The target is a TlpA disulfide reductase family protein from Lysobacter.

Target sequence: MLGLSGAACAAELAGAPLTPPPVSAAPPPRTALRIGQAPPEWLGLDRNGRSLQVGQYRGRALLVAFWAGWCGQCRSELPLLAALHRGFGRERLAVVAINHAESRQDFDAFVRLNPGLDFEFVHDPGTVARHYGVRAVPQVFLIDAQGRLTHQQRGYSPEKIEALARELRGLLPSTGRRD

Starting minibinder: QDDDFLEKFLKFAKKYEKYGDKAFKPYNKPMDEYYEYLKNGKEDPKLLKRAEKLSEKKREKFEKKFRKFLKRR

Folding the sequences together gives this model.
Amino acid sequence: MLGLSGAACAAELAGAPLTPPPVSAAPPPRTALRIGQAPPEWLGLDRNGRSLQVGQYRGRALLVAFWAGWCGQCRSELPLLAALHRGFGRERLAVVAINHAESRQDFDAFVRLNPGLDFEFVHDPGTVARHYGVRAVPQVFLIDAQGRLTHQQRGYSPEKIEALARELRGLLPSTGRRD
Amino acid sequence: QDDDFLEKFLKFAKKYEKYGDKAFKPYNKPMDEYYEYLKNGKEDPKLLKRAEKLSEKKREKFEKKFRKFLKRR
């Protein structure tokens, strides 16, 4: 009877304020994620209401990115993630972009106003962030083709985007080349 | 090839980050107009439509700049 408890609540919360609520005092997940382990499987619902789970991405590297529309660093990072996604190719890399602690209205507006960000977008009311131990954005996790966590980082900086891009490259087998 | 792409990507990203918010200002402006729309109590739906059109144009420019950069030697 999955999802039955949540259906009526979404409409009542739709009037939430424009600013994200603070990350509540709700406890973080039981343990921090560790490199080499399988991360939490559930990634939330896509914009069509379909469940997204890490296991769906076996055979590809998976980048899970937590973000918010009010977050300036996120807005700087996301176009670069989209460039990585397109450059390495959808056949080898999937990107799931999880909106952290914003109203549905603000989430929808961001996605509508940023059509070039070719990601699987998820509005997260807090559960996915709790499972992943995410309290602040931006934060990203890299998961290899076998479903194991290989890298995570918090924040955005030149050094961090370089580290992320190099870790991503290391997860991908060589492809044919255009030359 | 992937290594060539990575090298060009890192040069592009470093150039973009050097300019910070200024470099992304054209791509962030649709969100600014969205917040103005909300602040005006949704009295002017033309602001939202302008934000949508602006975001399409800015996205296209970003993608074109990036693709041109990837074709450089």

Every structure and change in binding here is predicted, not measured.

## Design 1

Q: Do the binder edits Q1D, L38R and R59Q weaken or strengthen binding?

A: They strengthen predicted binding over the starting design. On helix 2, R38 forms a salt bridge with target D106, which leucine only grazed. On helix 3, R59 lay against target P115 and G116, whereas Q59 hydrogen-bonds to the L113 and G116 backbone. D1 makes no lasting contact. Either polar pairing may help. This design becomes the reference, the best so far, on which further edits build.

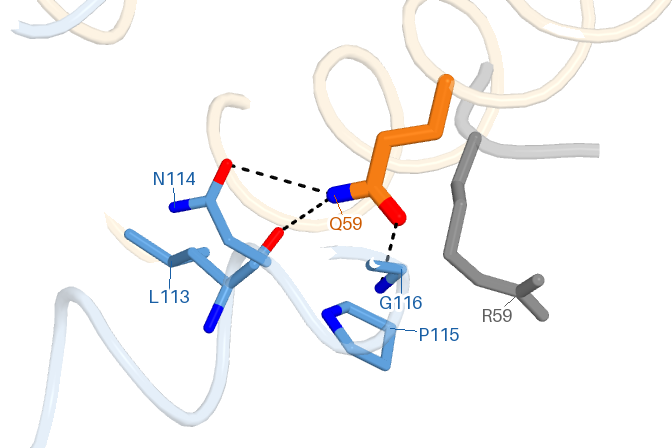
R59Q beside target L113 to G116, with the old side chain gray, the new one orange and target residues blue. Each close-up shows one of several predicted models, with close polar atoms joined by dashes; the text counts only contacts that most of the models share.

## Design 2

Q: Briefly: D2K with D32W, and binding?

A: Predicted binding is impaired. D2, on helix 1, loses its salt bridge to target R92 and its packing against F88 and R169. Position 32, on helix 2, loses its bridge to target R75. Both acids face arginines, which probably suit neither replacement. The reference stays.

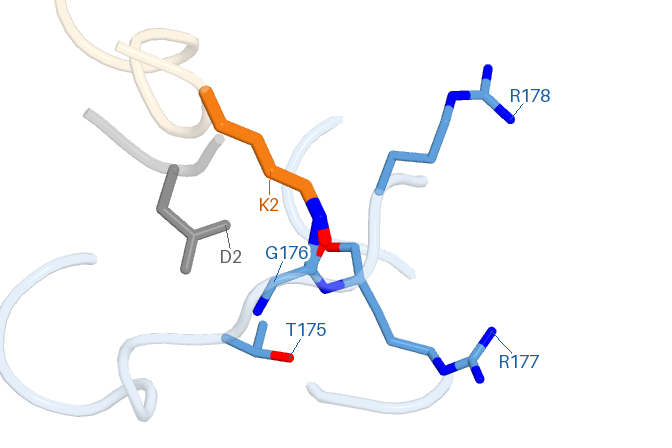
D2K near target T175 to R178, with the old binder laid onto the new pose.

## Design 3

Q: Will F24K and Y35F let the binder engage more strongly?

A: Yes, more strongly in the prediction. On helix 2, K24 reaches target S76, where phenylalanine had no stable contact. F35 covers target G69 and W70 as tyrosine did. Nearby, binder N28 gains a hydrogen bond to target R75, and Y27 meets target P79. Helix 2 may sit better, though neither edit is isolated. Both enter the reference.

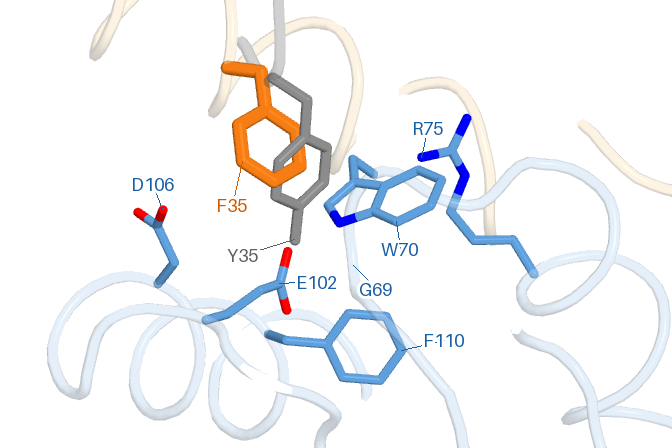
Y35F with target G69, W70 and their neighbors.

## Design 4

Q: Estimate whether L48R with Q59I improves, impairs or maintains binding.

A: It likely impairs it, by prediction. On helix 3, L48 rested against target L113, while R48 brings positive charge close to target R112. Isoleucine's side chain cannot make Q59's hydrogen bonds to target L113, N114 and G116. Either change could be costly, and neither is kept.

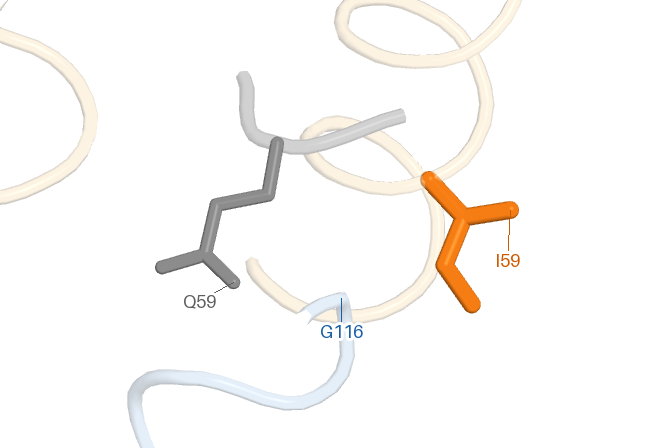
Q59I near target G116, with the old binder laid onto the new pose.

## Design 5

Q: Statement: F5W, F9M and F12W would impair recognition of the target. True?

A: True, predicted recognition falls sharply. On helix 1, F9 spans target L80, A83, L84, I161 and A165, but M9 reaches only the leucines. W5 keeps target L84, G87 and F88 and adds A83, while W12 stays on L80. Underfilling the hydrophobic patch at position 9 is plausible, as is crowding by the tryptophans. The reference stays.

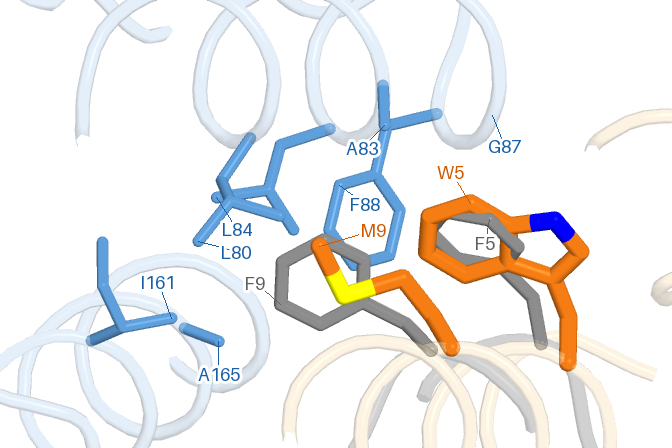
F5W and F9M among target L80, A83, L84, F88, I161 and A165.

## Design 6

Q: Does K14R weaken or strengthen binding?

A: Neither; predicted binding is about steady. This helix 1 position stays positive and holds no lasting target contact with either side chain. The reference keeps K14.

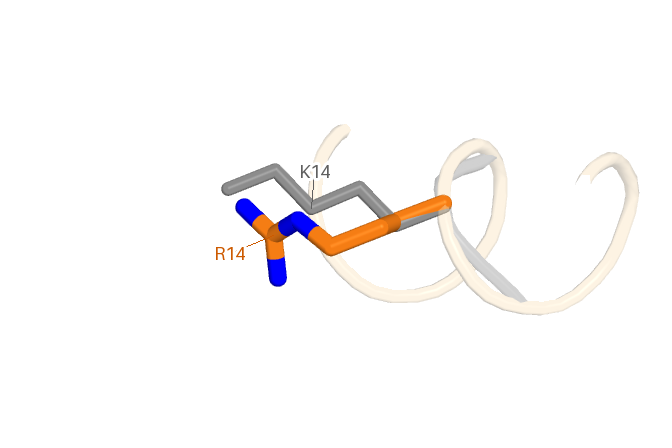
K14R, with no target residue close enough to draw.

## Design 7

Q: Briefly: E63D and binding?

A: Essentially no predicted effect. Both acids reach from helix 3 to form a salt bridge with target R86, so the shorter one appears sufficient. E63 stays.

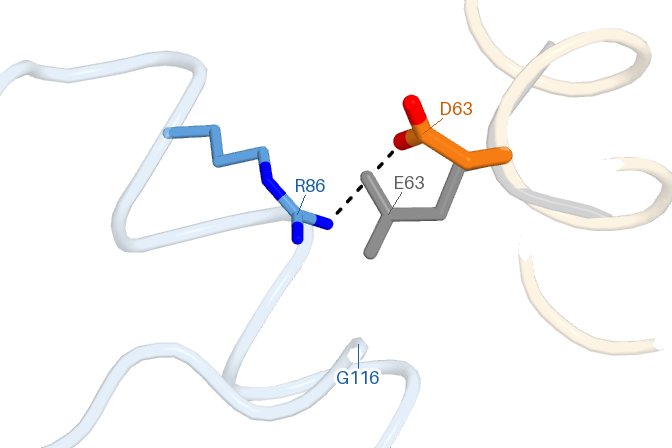
E63D near target R86 and G116.

## Design 8

Q: Will S55A let the binder engage more strongly?

A: No, about as strongly in the prediction. On helix 3, alanine gives up serine's hydrogen bond to the backbone of target L113 but still touches that residue. The bond seems dispensable. The reference keeps S55.

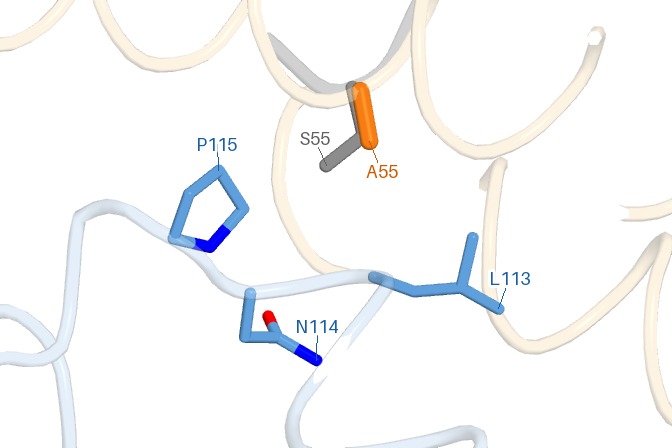
S55A beside target L113, N114 and P115.

## Design 9

Q: Estimate whether D2K, K24E and E63Q together improve, impair or maintain binding.

A: They likely impair it, with a large predicted loss. K2 still touches target F88 but forfeits aspartate's salt bridges to R92 and R178. E24 leaves target S76, and neutral Q63 loses the bridge to target R86. Removing acids that face arginines may explain much of this, but the effects cannot be separated. None is kept.

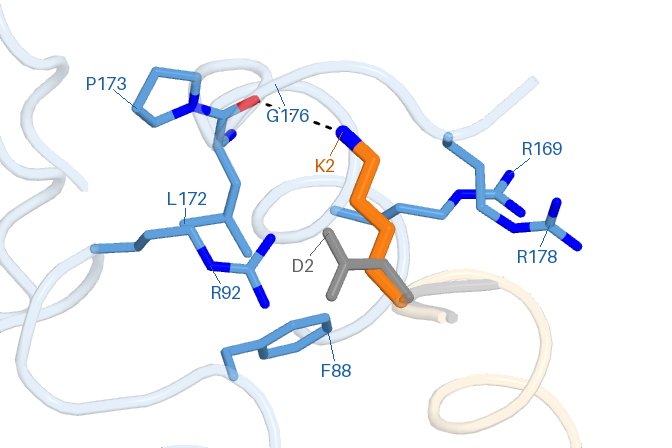
D2K near target F88, R92, R169 and R178.

## Design 10

Q: Statement: F9W with F12A would impair recognition. True?

A: True, predicted recognition declines. W9 keeps most of phenylalanine's contacts and hydrogen-bonds to the backbone of target L80, but loses A83. A12 no longer reaches target L80. The lost ring at 12 or the extra bulk at 9 may outweigh the new bond. Both phenylalanines stay.

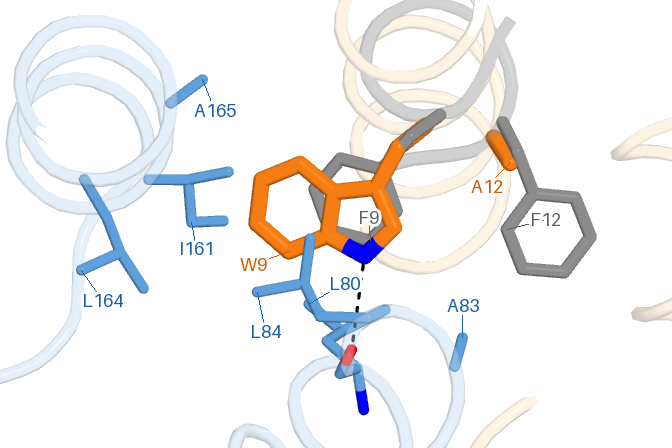
F9W and F12A near target L80, A83, L84 and I161.

## Design 11

Q: Does S55I weaken or strengthen binding?

A: It weakens predicted binding. Isoleucine touches target L113 without serine's hydrogen bond. Alanine also lacked that bond and was tolerated, so the larger, branched side chain is the likelier problem. S55 stays.

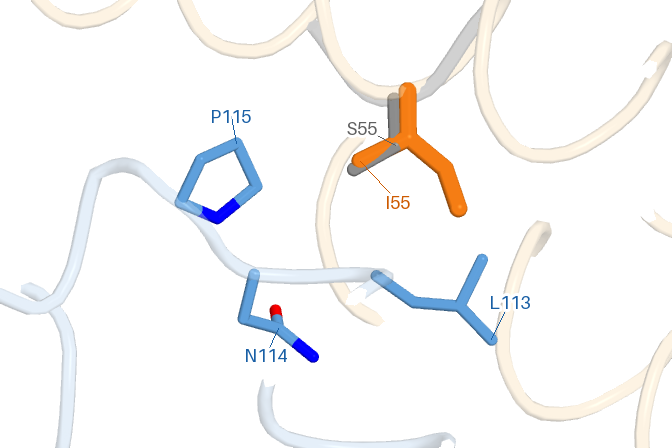
S55I beside target L113, N114 and P115.

## Design 12

Q: Briefly: E63W and binding?

A: Predicted binding improves. The salt bridge to target R86 gives way to an indole ring lying against A82, A83 and R86. Covering two small alanines and the arginine seems worth more than the charge pair. Binder Y27 also gains contact with target N114, and E43 hydrogen-bonds to target Q105. W63 enters the reference.

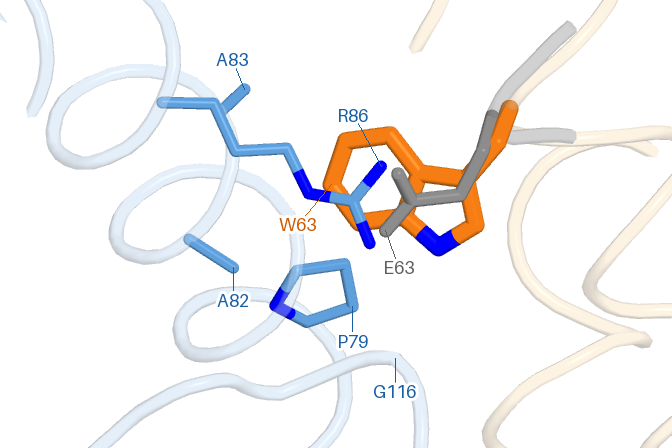
E63W near target P79, A82, A83 and R86.

## Design 13

Q: Will A13V, K14R and W63D let the binder engage more strongly?

A: No, less strongly in the prediction. On helix 1, V13 meets target L80 and P158, where alanine only skimmed L80 and I161. R14 finds no stable partner. D63 abandons target A82 and A83 and scarcely reaches R86. Losing the tryptophan is the probable cost, although valine's effect is unresolved. The reference stays.

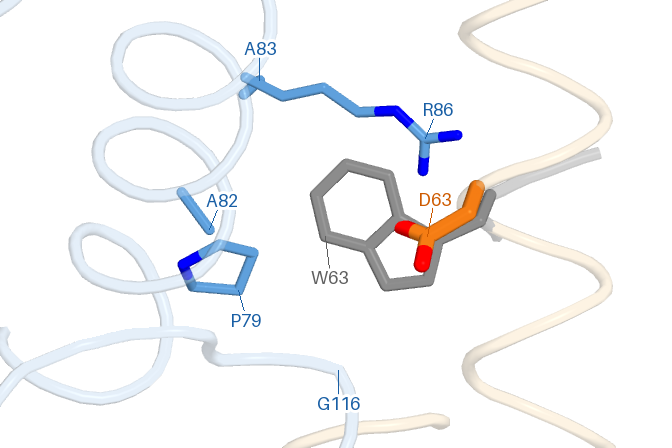
W63D near target A82, A83 and R86.

## Design 14

Q: Estimate whether Y16M improves, impairs or maintains binding.

A: It likely impairs it, by prediction. From helix 1, Y16 hydrogen-bonds to the backbone of target S76 and lies against S76 and L80. Methionine has neither ring nor hydroxyl and keeps none of these contacts, suggesting that one or both features matter. Y16 stays.

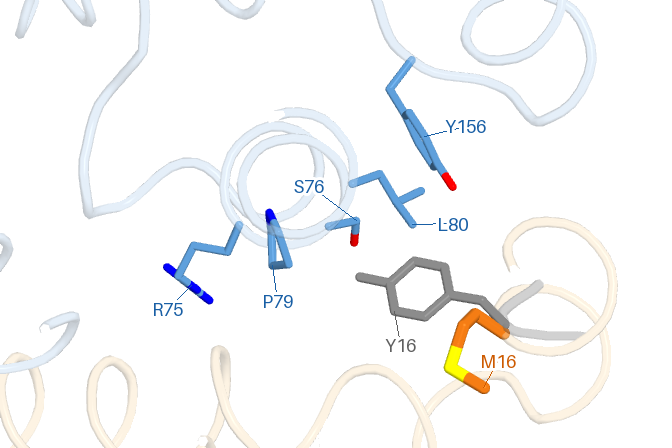
Y16M near target S76, P79 and L80.

## Design 15

Q: Statement: K14R would impair recognition in the current reference. True?

A: Not true; predicted recognition stays about steady. Unlike lysine, arginine here forms a salt bridge with target E162, but it also approaches the positive R166. Attraction and repulsion may cancel, or both may be weak. K14 stays.

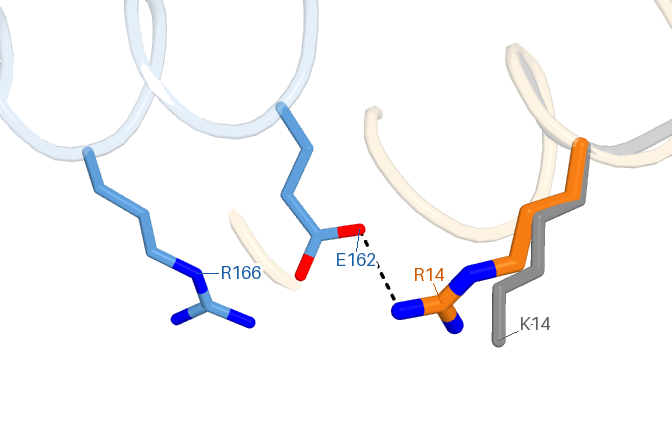
K14R near target E162 and R166.

## Design 16

Q: Do L10I and W63D weaken or strengthen binding?

A: They greatly weaken predicted binding. On helix 1, I10 keeps leucine's contact with target E162 and adds R166. D63 forms a salt bridge to target R86 but uncovers A82 and A83. Losing W63 probably contributes, and isoleucine's branching may disturb the helix, but the contacts do not explain so large a drop. Neither edit is kept.

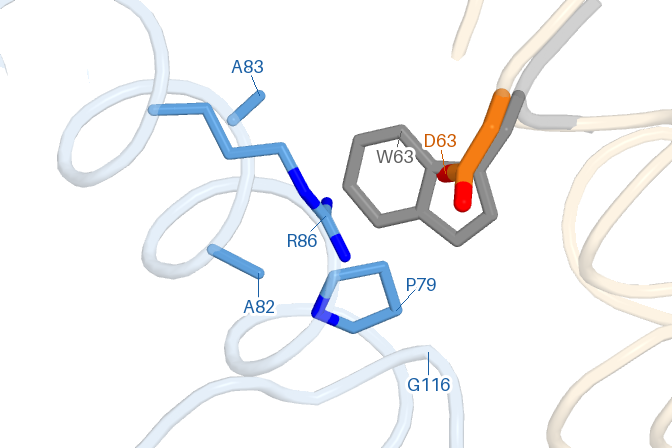
W63D beside target P79, A82, A83 and R86.

## Design 17

Q: Briefly: N28D and binding?

A: Predicted binding is impaired. On helix 2, a hydrogen bond to target R75 becomes a salt bridge, while binder E43 loses its bond to target Q105. Binder D32 already pairs with that arginine, so a second acid may add repulsion or be costly to strip of water. N28 stays.

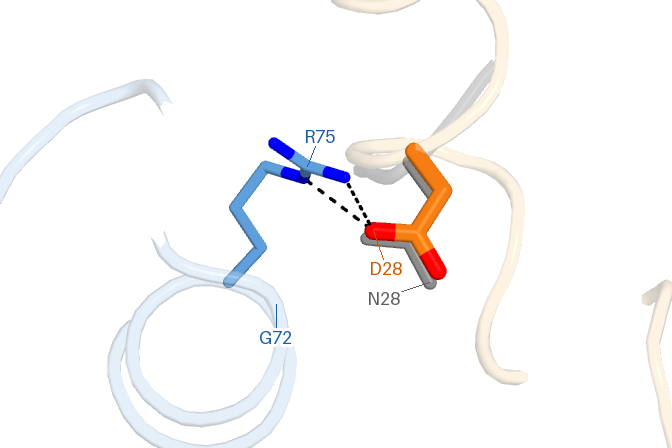
N28D near target G72 and R75.

## Design 18

Q: Will Q59H let the binder engage more strongly?

A: No, less strongly in the prediction. Histidine keeps the hydrogen bond to target N114 and touches L117, but loses the bond to the L113 backbone. Binder Y27 also loses contact with target N114 and L117. The rigid ring may fit this loop less well than glutamine's flexible amide. Q59 stays.

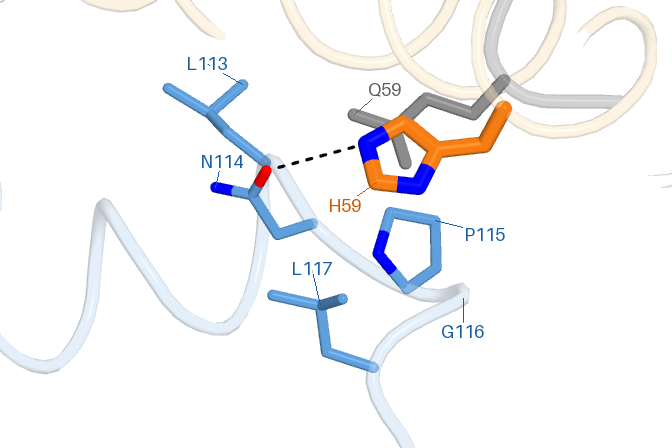
Q59H beside target L113 to L117.

## What the predictions favor

Design 12 is the overall best, with a confidently modelled interface and much stronger predicted binding than the start. It carries Q1D, F24K, Y35F, L38R, R59Q and E63W.

Final sequence: DDDDFLEKFLKFAKKYEKYGDKAKKPYNKPMDEYFEYRKNGKEDPKLLKRAEKLSEKKQEKFWKKFRKFLKRR

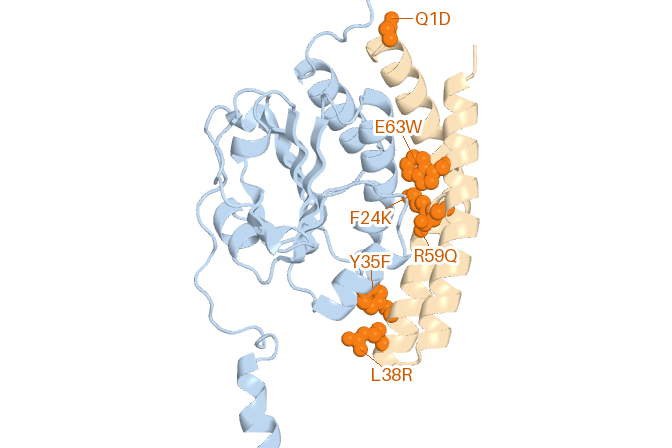
The final complex, with the target pale blue, the binder pale orange and side chains that differ from the start as orange spheres.

On helix 1, the predictions favor phenylalanines at binder positions 5, 9 and 12, covering the hydrophobic surface around target L80, L84, F88 and I161, though these were only edited in groups. Y16 supplies a ring and a hydrogen bond at target S76.

On helix 3, they favor tryptophan at 63 over target A82, A83 and R86. Around target L113 and N114, they favor leucine at 48, a small residue at 55 and glutamine at 59.

Among the polar contacts, the favored designs place binder D2 and D32 opposite target R92 and R75, binder R38 opposite target D106, and a neutral amide at 28. Lysine and arginine serve about equally at 14.

The predictions argue against positive charges beside target arginines, branched bulk at 55 and stripping rings from the helix 1 face. An added salt bridge is no assurance of a predicted gain: it makes little difference at 14, does worse than the amide at 28, and loses to aromatic packing at 63.